The target is a bacterial PIN domain-containing protein.

Target sequence: MNVVDSSAWLSYFAGDANAAVFSKPIEQLSELLIPSITITEVFKNVLRQRGEEAALIVTAHMKQGKVIPLDSELAMDAAKFGLIHKLPLADSIIFATA

Starting antibody Fv, numbered sequentially along each chain: VH: QVQLQESGAELVRPGASVKLSCKASGYTFTGRRINWVKQRPGQGLEWIGNIDLGDGSTNYNQKFKDKATLTVDKSSNTAYIQLSSPTSEDSAVYYCTRLSELLIYWGQGTTLTVSA VL: DIQLTQSPALMSASPGEKVTMTCSASSSFNLLYWYQQKPRSSPKPWIYLVSNLASGVPARFSGSGSGTSYSLTISSMEAEDAATYYCQQFYTRRSTFGGGTKLELK

Backbone model:
Amino acid sequence: MNVVDSSAWLSYFAGDANAAVFSKPIEQLSELLIPSITITEVFKNVLRQRGEEAALIVTAHMKQGKVIPLDSELAMDAAKFGLIHKLPLADSIIFATA
Amino acid sequence: QVQLQESGAELVRPGASVKLSCKASGYTFTGRRINWVKQRPGQGLEWIGNIDLGDGSTNYNQKFKDKATLTVDKSSNTAYIQLSSPTSEDSAVYYCTRLSELLIYWGQGTTLTVSA
Amino acid sequence: DIQLTQSPALMSASPGEKVTMTCSASSSFNLLYWYQQKPRSSPKPWIYLVSNLASGVPARFSGSGSGTSYSLTISSMEAEDAATYYCQQFYTRRSTFGGGTKLELK
Repeated sequence: MNVVDSSAWLSYFAGDANAAVFSKPIEQLSELLIPSITITEVFKNVLRQRGEEAALIVTAHMKQGKVIPLDSELAMDAAKFGLIHKLPLADSIIFATA
Repeated sequence: QVQLQESGAELVRPGASVKLSCKASGYTFTGRRINWVKQRPGQGLEWIGNIDLGDGSTNYNQKFKDKATLTVDKSSNTAYIQLSSPTSEDSAVYYCTRLSELLIYWGQGTTLTVSA
Repeated sequence: DIQLTQSPALMSASPGEKVTMTCSASSSFNLLYWYQQKPRSSPKPWIYLVSNLASGVPARFSGSGSGTSYSLTISSMEAEDAATYYCQQFYTRRSTFGGGTKLELK
């Protein structure tokens, strides 16, 4: 199962120079784990940049993968990974989901 | 299931204000807004604007800002488009649309004829 | 403001012929939709998010593109594919349609 971080999702939807790198993993949605925090980050960014309907469409697409909520066990794992690897909080949650 | 029921065909004189309706049924978290689209005979699709069914907030295409007024009746889950001072240029089919997940659902369209 | 330019405005194809039409956007965002419309009918969702076929759309249809350039392709034209095709994109709380490509059976 693959995990894609928020910047990869945003690049994919923007169609920028890096979009092709992420298109194949993202297009295999049944193989994709979706940390719920990436939904938050993508929705917020697209809402600010493009508005609500665009944000709803993008996150509806992401939710075709397997959404992984931040439960207490994953939260504790994320805390450990964040300390060990000196990651920002969101990055540690995404890393721990993998 | 998301459904959109639009009002029936209208024939009006130039200048007589007209109000078209679009009743939305079926719950969807994503389908909070009703979009309105105009299509003149033999012409393309033009986005007019949208309105939030819950709080009534609107977004307008600048071209239609002085022509169309979007309103909502929250109790009946019905969106309205009112056209001020209609002219023959306003004769068209008016569609309402609603997002549901990844797809955009279309009403059947309401034909407006503005004729002297 | 975003603008979508579809080309060609009108085209013809014989059965079995490969068909490609384009939609050019003034701003990049991969939330591009395609619709098929036949006379006296509302537009039908055809392709969503650039390349995903809506339910019931024949596999001979495909969508591609990114950035500001997008295409709808029919690998082998059939009579039932004669219709007008529109692209749509969202931008800054607004939505815009292309001018349409009318595809006729030759």

All structures and binding outcomes here are computed predictions, with no affinity measurements behind them.

The first round makes VL p.Phe29Leu in CDR-L1, where the phenylalanine packs against target Phe13 and Arg50. Predicted binding is essentially unchanged, so the starting design remains the running best. The leucine only grazes target Ala14, which suggests that the ring's contacts contribute little here.

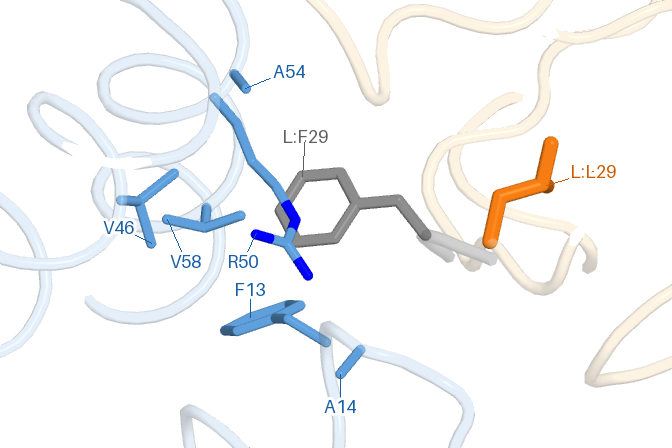
VL p.Phe29Leu near target Phe13, Ala14 and Arg50, with the old side chain gray, the new one orange and target residues blue. These views use one predicted model apiece and draw its polar contacts as dashes; the description keeps to bonds found in a majority of the models.

Next comes VL p.Phe90Val in CDR-L3, replacing a ring that rests on Ile57 in a target helix. The change is predicted to strengthen binding and joins the running best. Valine still reaches Ile57, while VL Tyr91 gains packing on target Ala14 and VL Arg93 on target Arg50. VL Ser28 shifts its hydrogen bond from the backbone of target Ala14 to Gly15, and VL Phe29 loses its packing. The smaller side chain may let the loops settle more favorably.

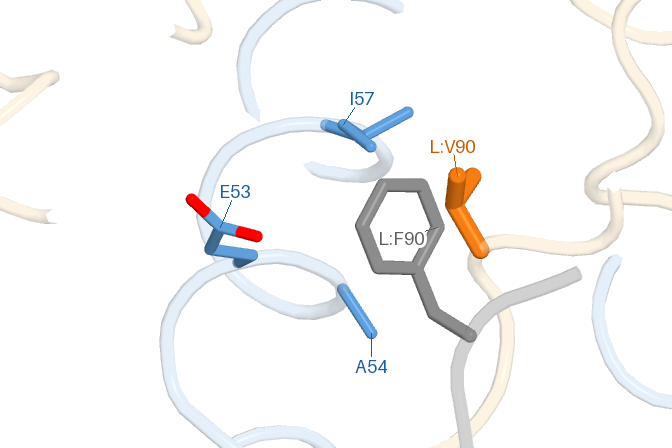
VL p.Phe90Val beside target Glu53, Ala54 and Ile57.

VL p.Tyr33Leu/p.Tyr91Ser removes two aromatic rings. Tyr33 lies against target Ile57, while Tyr91 packs on target Ala14 and Arg50 and hydrogen-bonds to the latter. The pair is predicted to weaken binding greatly and is dropped. No reliable bound arrangement emerges, so there are no new contacts to interpret, and neither change can be singled out.

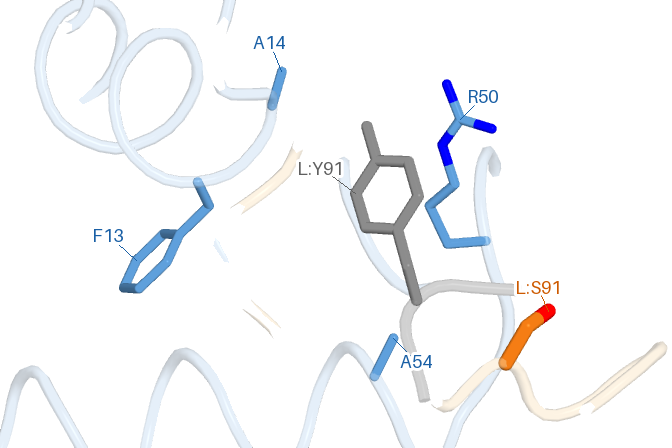
VL p.Tyr91Ser, overlaid on the earlier design's pose, with target Phe13, Ala14, Arg50 and Ala54.

VL p.Tyr91Phe/p.Arg93Gly takes the hydroxyl off the same Tyr91 and the side chain off Arg93. That arginine packs against target Arg50 and Gly51, hydrogen-bonds to the Leu47 backbone, and pairs its own backbone with that of Arg50. A large weakening of binding is predicted, and the running best stands. VL Phe91 keeps only its packing on target Arg50, and VL Gly93 makes no lasting contact. Together, the changes probably loosen the hold of CDR-L3 on this helix end.

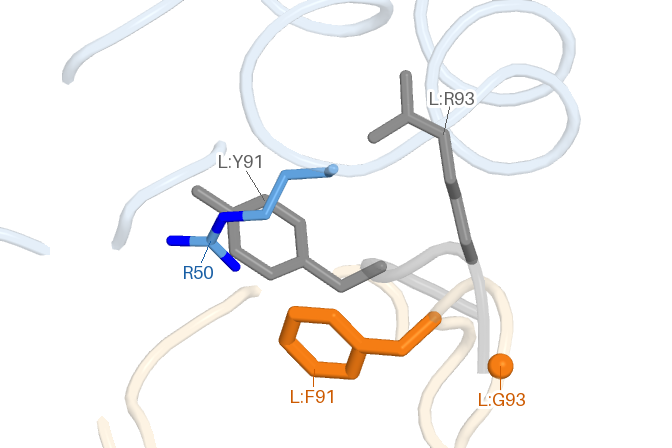
VL p.Tyr91Phe/p.Arg93Gly at target Arg50, with the old binder overlaid on the new pose.

In CDR-L1, VL p.Asn30Arg replaces a residue that hydrogen-bonds to the backbones of target Tyr12 and Phe13 and packs on Phe13. Binding is predicted to stay about level, and the change is not kept. Arginine preserves the Phe13 contacts, packs and hydrogen-bonds with Tyr12, and forms a salt bridge with target Glu27. The cost of desolvating and ordering a long charged side chain may cancel those gains.

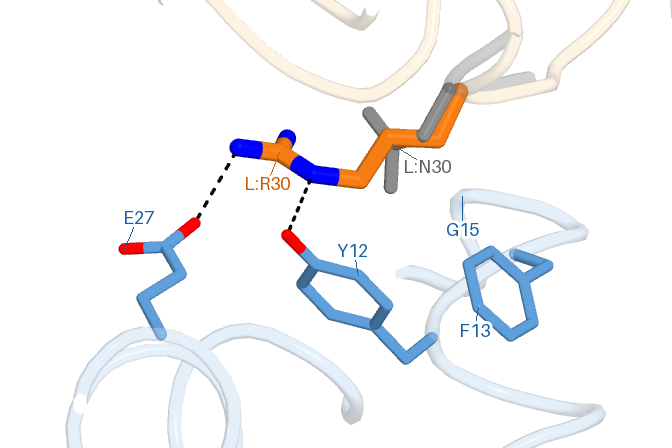
VL p.Asn30Arg with target Tyr12, Phe13 and Glu27.

VH p.Thr30Ser/VL p.Asn30Gln shortens a CDR-H1 residue that touches target Leu56 and lengthens the asparagine bonded to target Tyr12 and Phe13. This combination is predicted to weaken binding and is set aside. Serine still meets Leu56 and glutamine still holds Phe13, but the Tyr12 bond disappears, as does the packing of VL Arg93 on target Gly51. These losses could explain the result, though either change may be responsible.

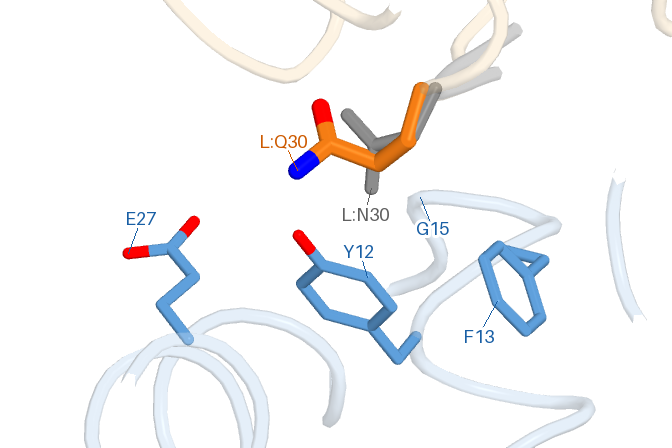
VL p.Asn30Gln with target Tyr12, Phe13 and Glu27.

VL p.Asn30Arg/p.Ser95Lys revisits the asparagine beside target Tyr12 and Phe13, along with a CDR-L3 serine that has no stable target contact. Predicted binding strengthens, and both changes enter the running best. VL Arg30 makes the same contacts as before, and VL Lys95 packs against target Glu53 and forms a salt bridge with it. VH Leu102 gains packing on target Ile57 as VL Tyr33 loses it. Since the arginine alone made little difference, the lysine's charge pairing probably supplies the gain, by itself or in concert with the arginine.

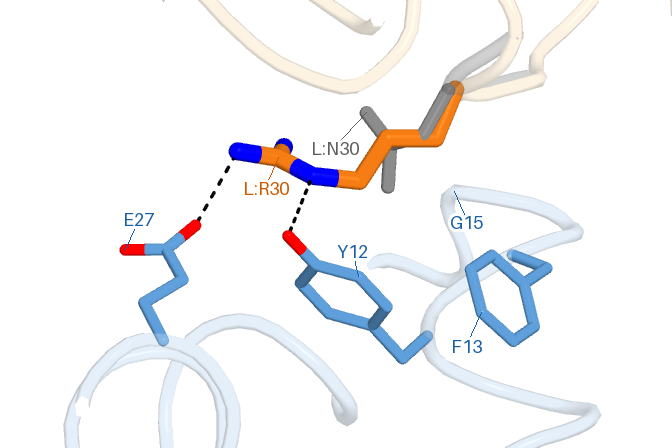
VL p.Asn30Arg with target Tyr12, Phe13, Gly15 and Glu27.

The next round is VH p.Leu102Phe/VL p.Tyr33Ile. The CDR-H3 leucine lies along target Ile57, Ala60, His61 and Gln64, while the tyrosine now only brushes Ile57. The pair is predicted to weaken binding and is not carried forward. VL Ile33 packs on target Ile57 and new hydrogen bonds appear elsewhere, but VH Phe102 merely skims target Lys63. The ring may fit poorly where leucine sat, although neither change is tested alone.

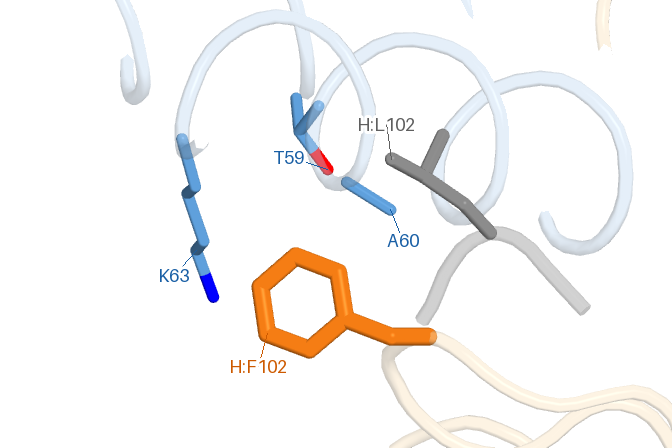
VH p.Leu102Phe near target Thr59, Ala60 and Lys63, with the old binder overlaid on the new pose.

VH p.Ile104Phe enlarges a CDR-H3 residue that has no consistent contact with the target. Stronger binding is predicted, making this the running best. The phenylalanine packs on target Glu53 and Ile57, a helical turn apart. Its longer reach likely fills space that isoleucine left open.

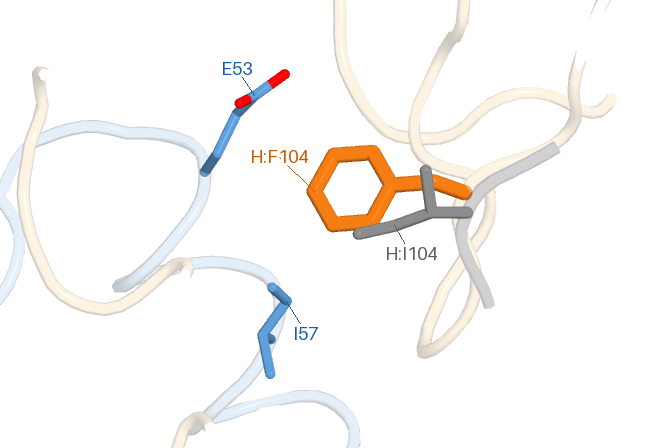
VH p.Ile104Phe with target Glu53 and Ile57.

VL p.Phe29Val returns to the CDR-L1 ring, which by now only skirts target Phe13, Ala14 and Gly15. The change is predicted to weaken binding and is discarded. Valine also makes only glancing contact, and neighboring VL Arg30 loses its hydrogen bond to target Tyr12. Leucine was tolerated in the starting design, so valine's short, beta-branched shape may support the loop less well.

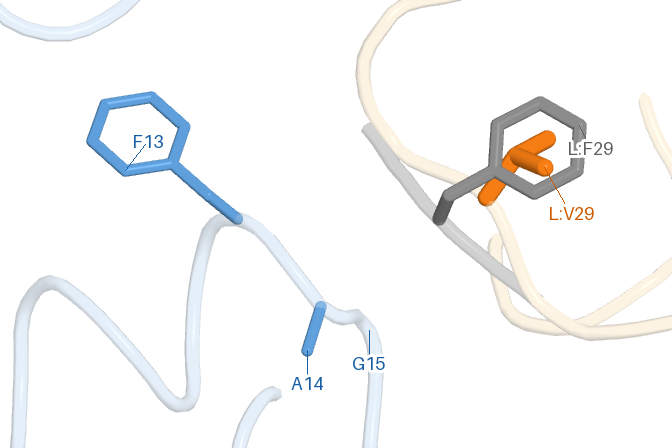
VL p.Phe29Val near target Phe13, Ala14 and Gly15.

VL p.Tyr91Phe now comes alone, altering the ring that packs on target Ala14 and Arg50. No appreciable shift in binding is predicted, and the running best keeps its tyrosine. Phenylalanine preserves both contacts, though VL Ser28 loses packing on target Gly15 and VL Arg93 its bond to target Leu47. The hydroxyl appears dispensable here.

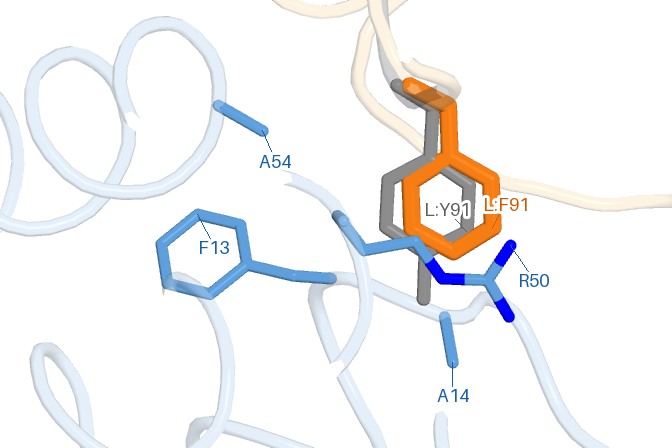
VL p.Tyr91Phe with target Phe13, Ala14, Arg50 and Ala54.

VH p.Arg33Asn/VL p.Lys95Met removes two positive charges. Both residues pack against target Glu53, and the lysine also forms a salt bridge with it. Predicted binding weakens, so both original residues stay. VH Asn33 still touches the glutamate, but VL Met95 has no lasting contact. Less positive charge beside an acidic patch is a plausible cause, though the two contributions cannot be separated.

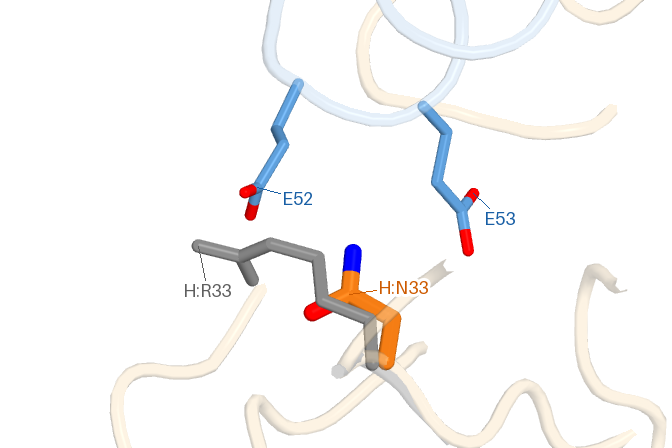
VH p.Arg33Asn beside target Glu52 and Glu53.

VL p.Arg93Gly is then tried by itself. The arginine hydrogen-bonds to the backbones of target Leu47, Arg48 and Arg50 and packs on Arg50 and Gly51. Removing it is predicted to weaken binding, and the running best is unchanged. Only the backbone-to-backbone bond with Arg50 survives. Arginine probably suits this spot because the end of a helix exposes carbonyl oxygens that welcome a positively charged donor.

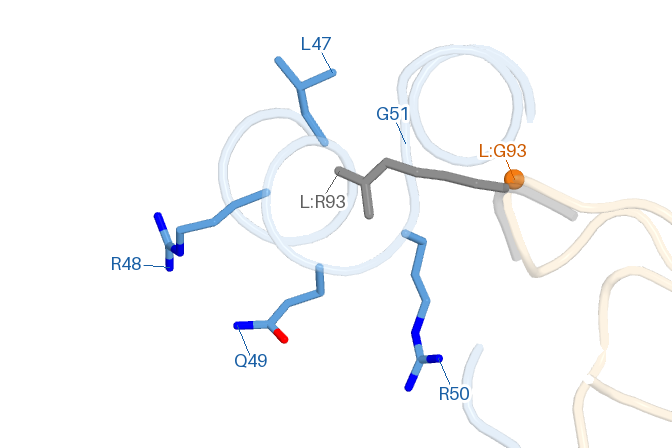
VL p.Arg93Gly with target Leu47, Arg48, Arg50 and Gly51.

VH p.Asn35Asp swaps amide for acid at a CDR-H1 residue that hydrogen-bonds to target Glu53. The prediction is weaker binding, and the change is left behind. Aspartate puts a negative charge close to the glutamate, and VH Arg33 no longer packs there. Losing a donor and adding repulsion likely outweigh the new packing of VH Phe29 and Thr30 on target Leu56.

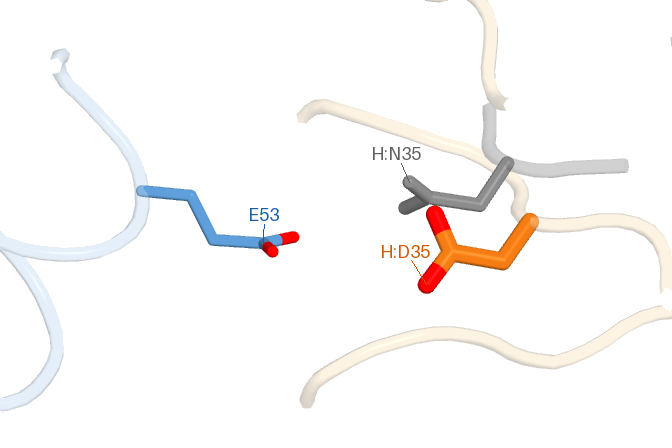
VH p.Asn35Asp beside target Glu53.

VH p.Asn35Ile puts a hydrophobic side chain in place of that same partner of target Glu53. This too is predicted to weaken binding and is not kept. Isoleucine makes no steady contact, and new salt bridges from VH Arg33 to target Glu52 and Glu53 do not compensate. Both replacements lack asparagine's hydrogen-bond donor, which suggests that the bond itself matters.

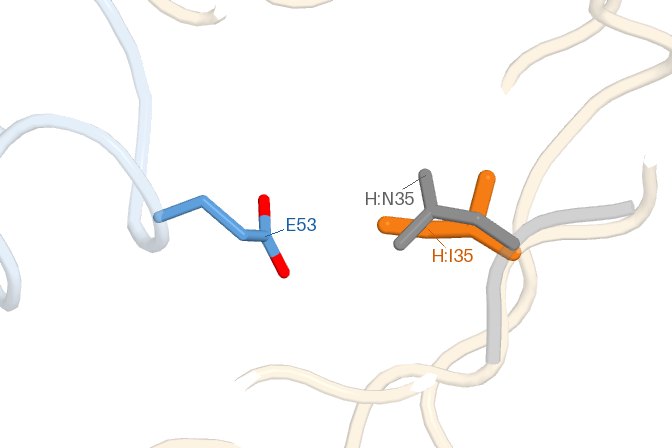
VH p.Asn35Ile beside target Glu53.

VL p.Ser28Gly/p.Leu49Arg alters a serine that packs on target Gly15 and bonds to its backbone, and a CDR-L2 leucine lying against target Ile57 and His61. Binding is predicted to weaken sharply, and the pair is dropped. VL Gly28 loses the hydrogen bond. VL Arg49 keeps the packing and adds a bond to target His61, but VH Leu102 loses contact with that histidine. A looser CDR-L1, a charge on a largely nonpolar surface, or both could be the cause.

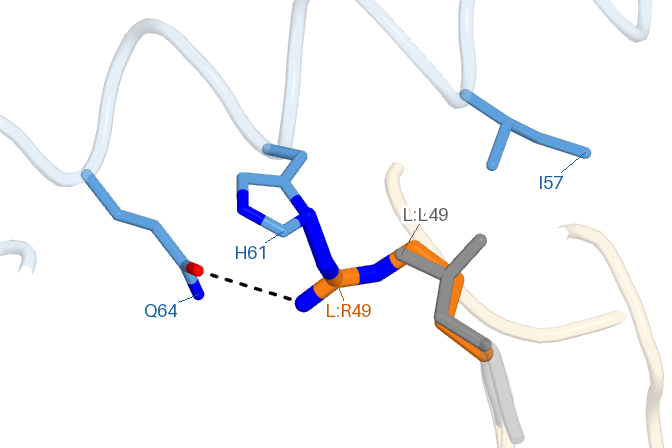
VL p.Leu49Arg with target Ile57, His61 and Gln64.

VH p.Phe104Pro/VL p.Leu31Tyr changes the ring on target Glu53 and Ile57, plus a CDR-L1 leucine nestled among target Phe13, Ala54, Ile57 and Val58. Much weaker binding is predicted, so the running best holds. Proline has no stable target contact. Tyrosine extends to target Tyr12 and His61 but leaves Ala54, and VH Leu102 comes off target Ile57 and His61. Losing the helpful phenylalanine probably hurts, and tyrosine's bulk may add to the damage.

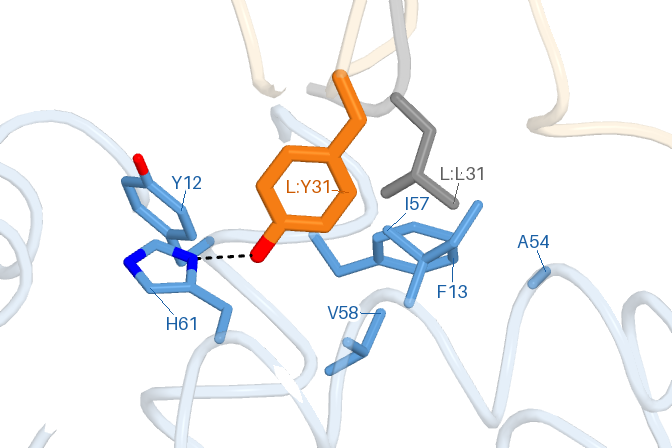
VL p.Leu31Tyr among target Tyr12, Phe13, Ala54, Ile57, Val58 and His61.

VL p.Phe29Tyr/p.Leu49Phe enlarges both the ring that skirts target Phe13, Ala14 and Gly15 and the leucine on target Ile57 and His61. The pair is predicted to weaken binding severely and is not adopted. VL Tyr29 packs on target Phe13 and Ala14, and VL Phe49 additionally reaches target Phe13 and Val58. However, VL Ser28 loses packing on target Gly15, VL Arg30 its bond to target Tyr12, and VL Tyr91 its packing on target Ala14. Added bulk at either position may push neighbors out of place.

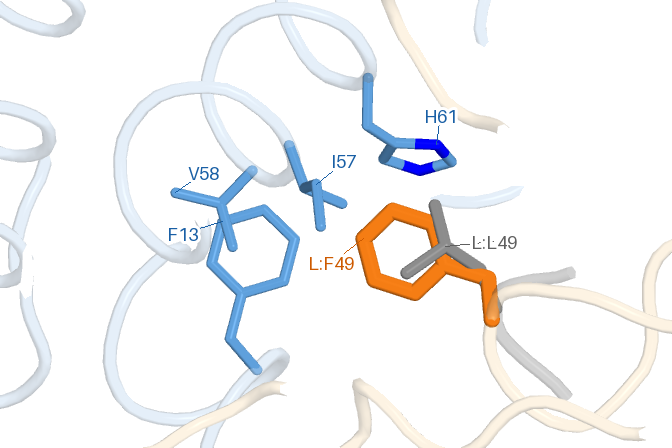
VL p.Leu49Phe with target Phe13, Ile57, Val58 and His61.

The best design overall carries VH p.Ile104Phe and VL p.Asn30Arg/p.Phe90Val/p.Ser95Lys. It is predicted to bind far more strongly than the starting design, with a confidently modelled interface.

Final sequence: VH: QVQLQESGAELVRPGASVKLSCKASGYTFTGRRINWVKQRPGQGLEWIGNIDLGDGSTNYNQKFKDKATLTVDKSSNTAYIQLSSPTSEDSAVYYCTRLSELLFYWGQGTTLTVSA VL: DIQLTQSPALMSASPGEKVTMTCSASSSFRLLYWYQQKPRSSPKPWIYLVSNLASGVPARFSGSGSGTSYSLTISSMEAEDAATYYCQQVYTRRKTFGGGTKLELK

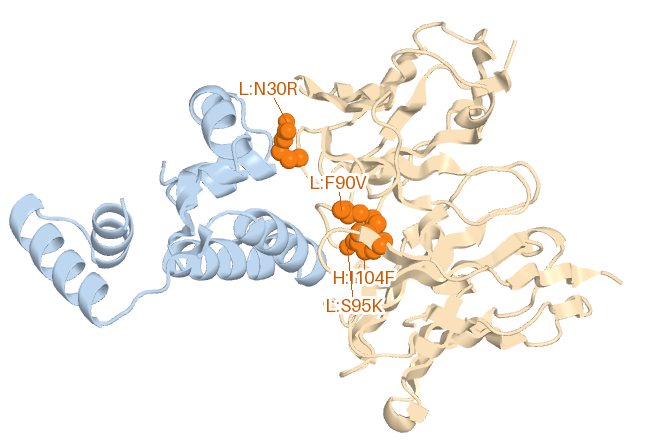
The final complex, with the target pale blue, the binder pale orange and side chains that differ from the start as orange spheres.

The predictions favor well-fitted hydrophobic side chains around target Ile57: leucines at VH 99, VH 102, VL 31 and VL 49, a small valine at VL 90, and a phenylalanine reaching in from VH 104. Around target Glu53, they favor a neutral donor, VH Asn35, and positive partners, VL Lys95 and VH Arg33. At the helix end near target Arg50, they favor arginine at VL 93, with tyrosine or phenylalanine equally acceptable at VL 91. In CDR-L1, the favored designs keep VL Ser28 and Phe29, with Arg30 reaching target Tyr12 and Glu27, though that arginine shows no clear benefit alone.

The predictions argue against an acidic or hydrophobic residue at VH 35, glycine at VL 93 and valine at VL 29. Larger side chains at VH 102, VL 31 and VL 49 also look risky, though each was tried only alongside another change. Extra contacts alone are a poor guide, since they often come at the expense of a neighbor's.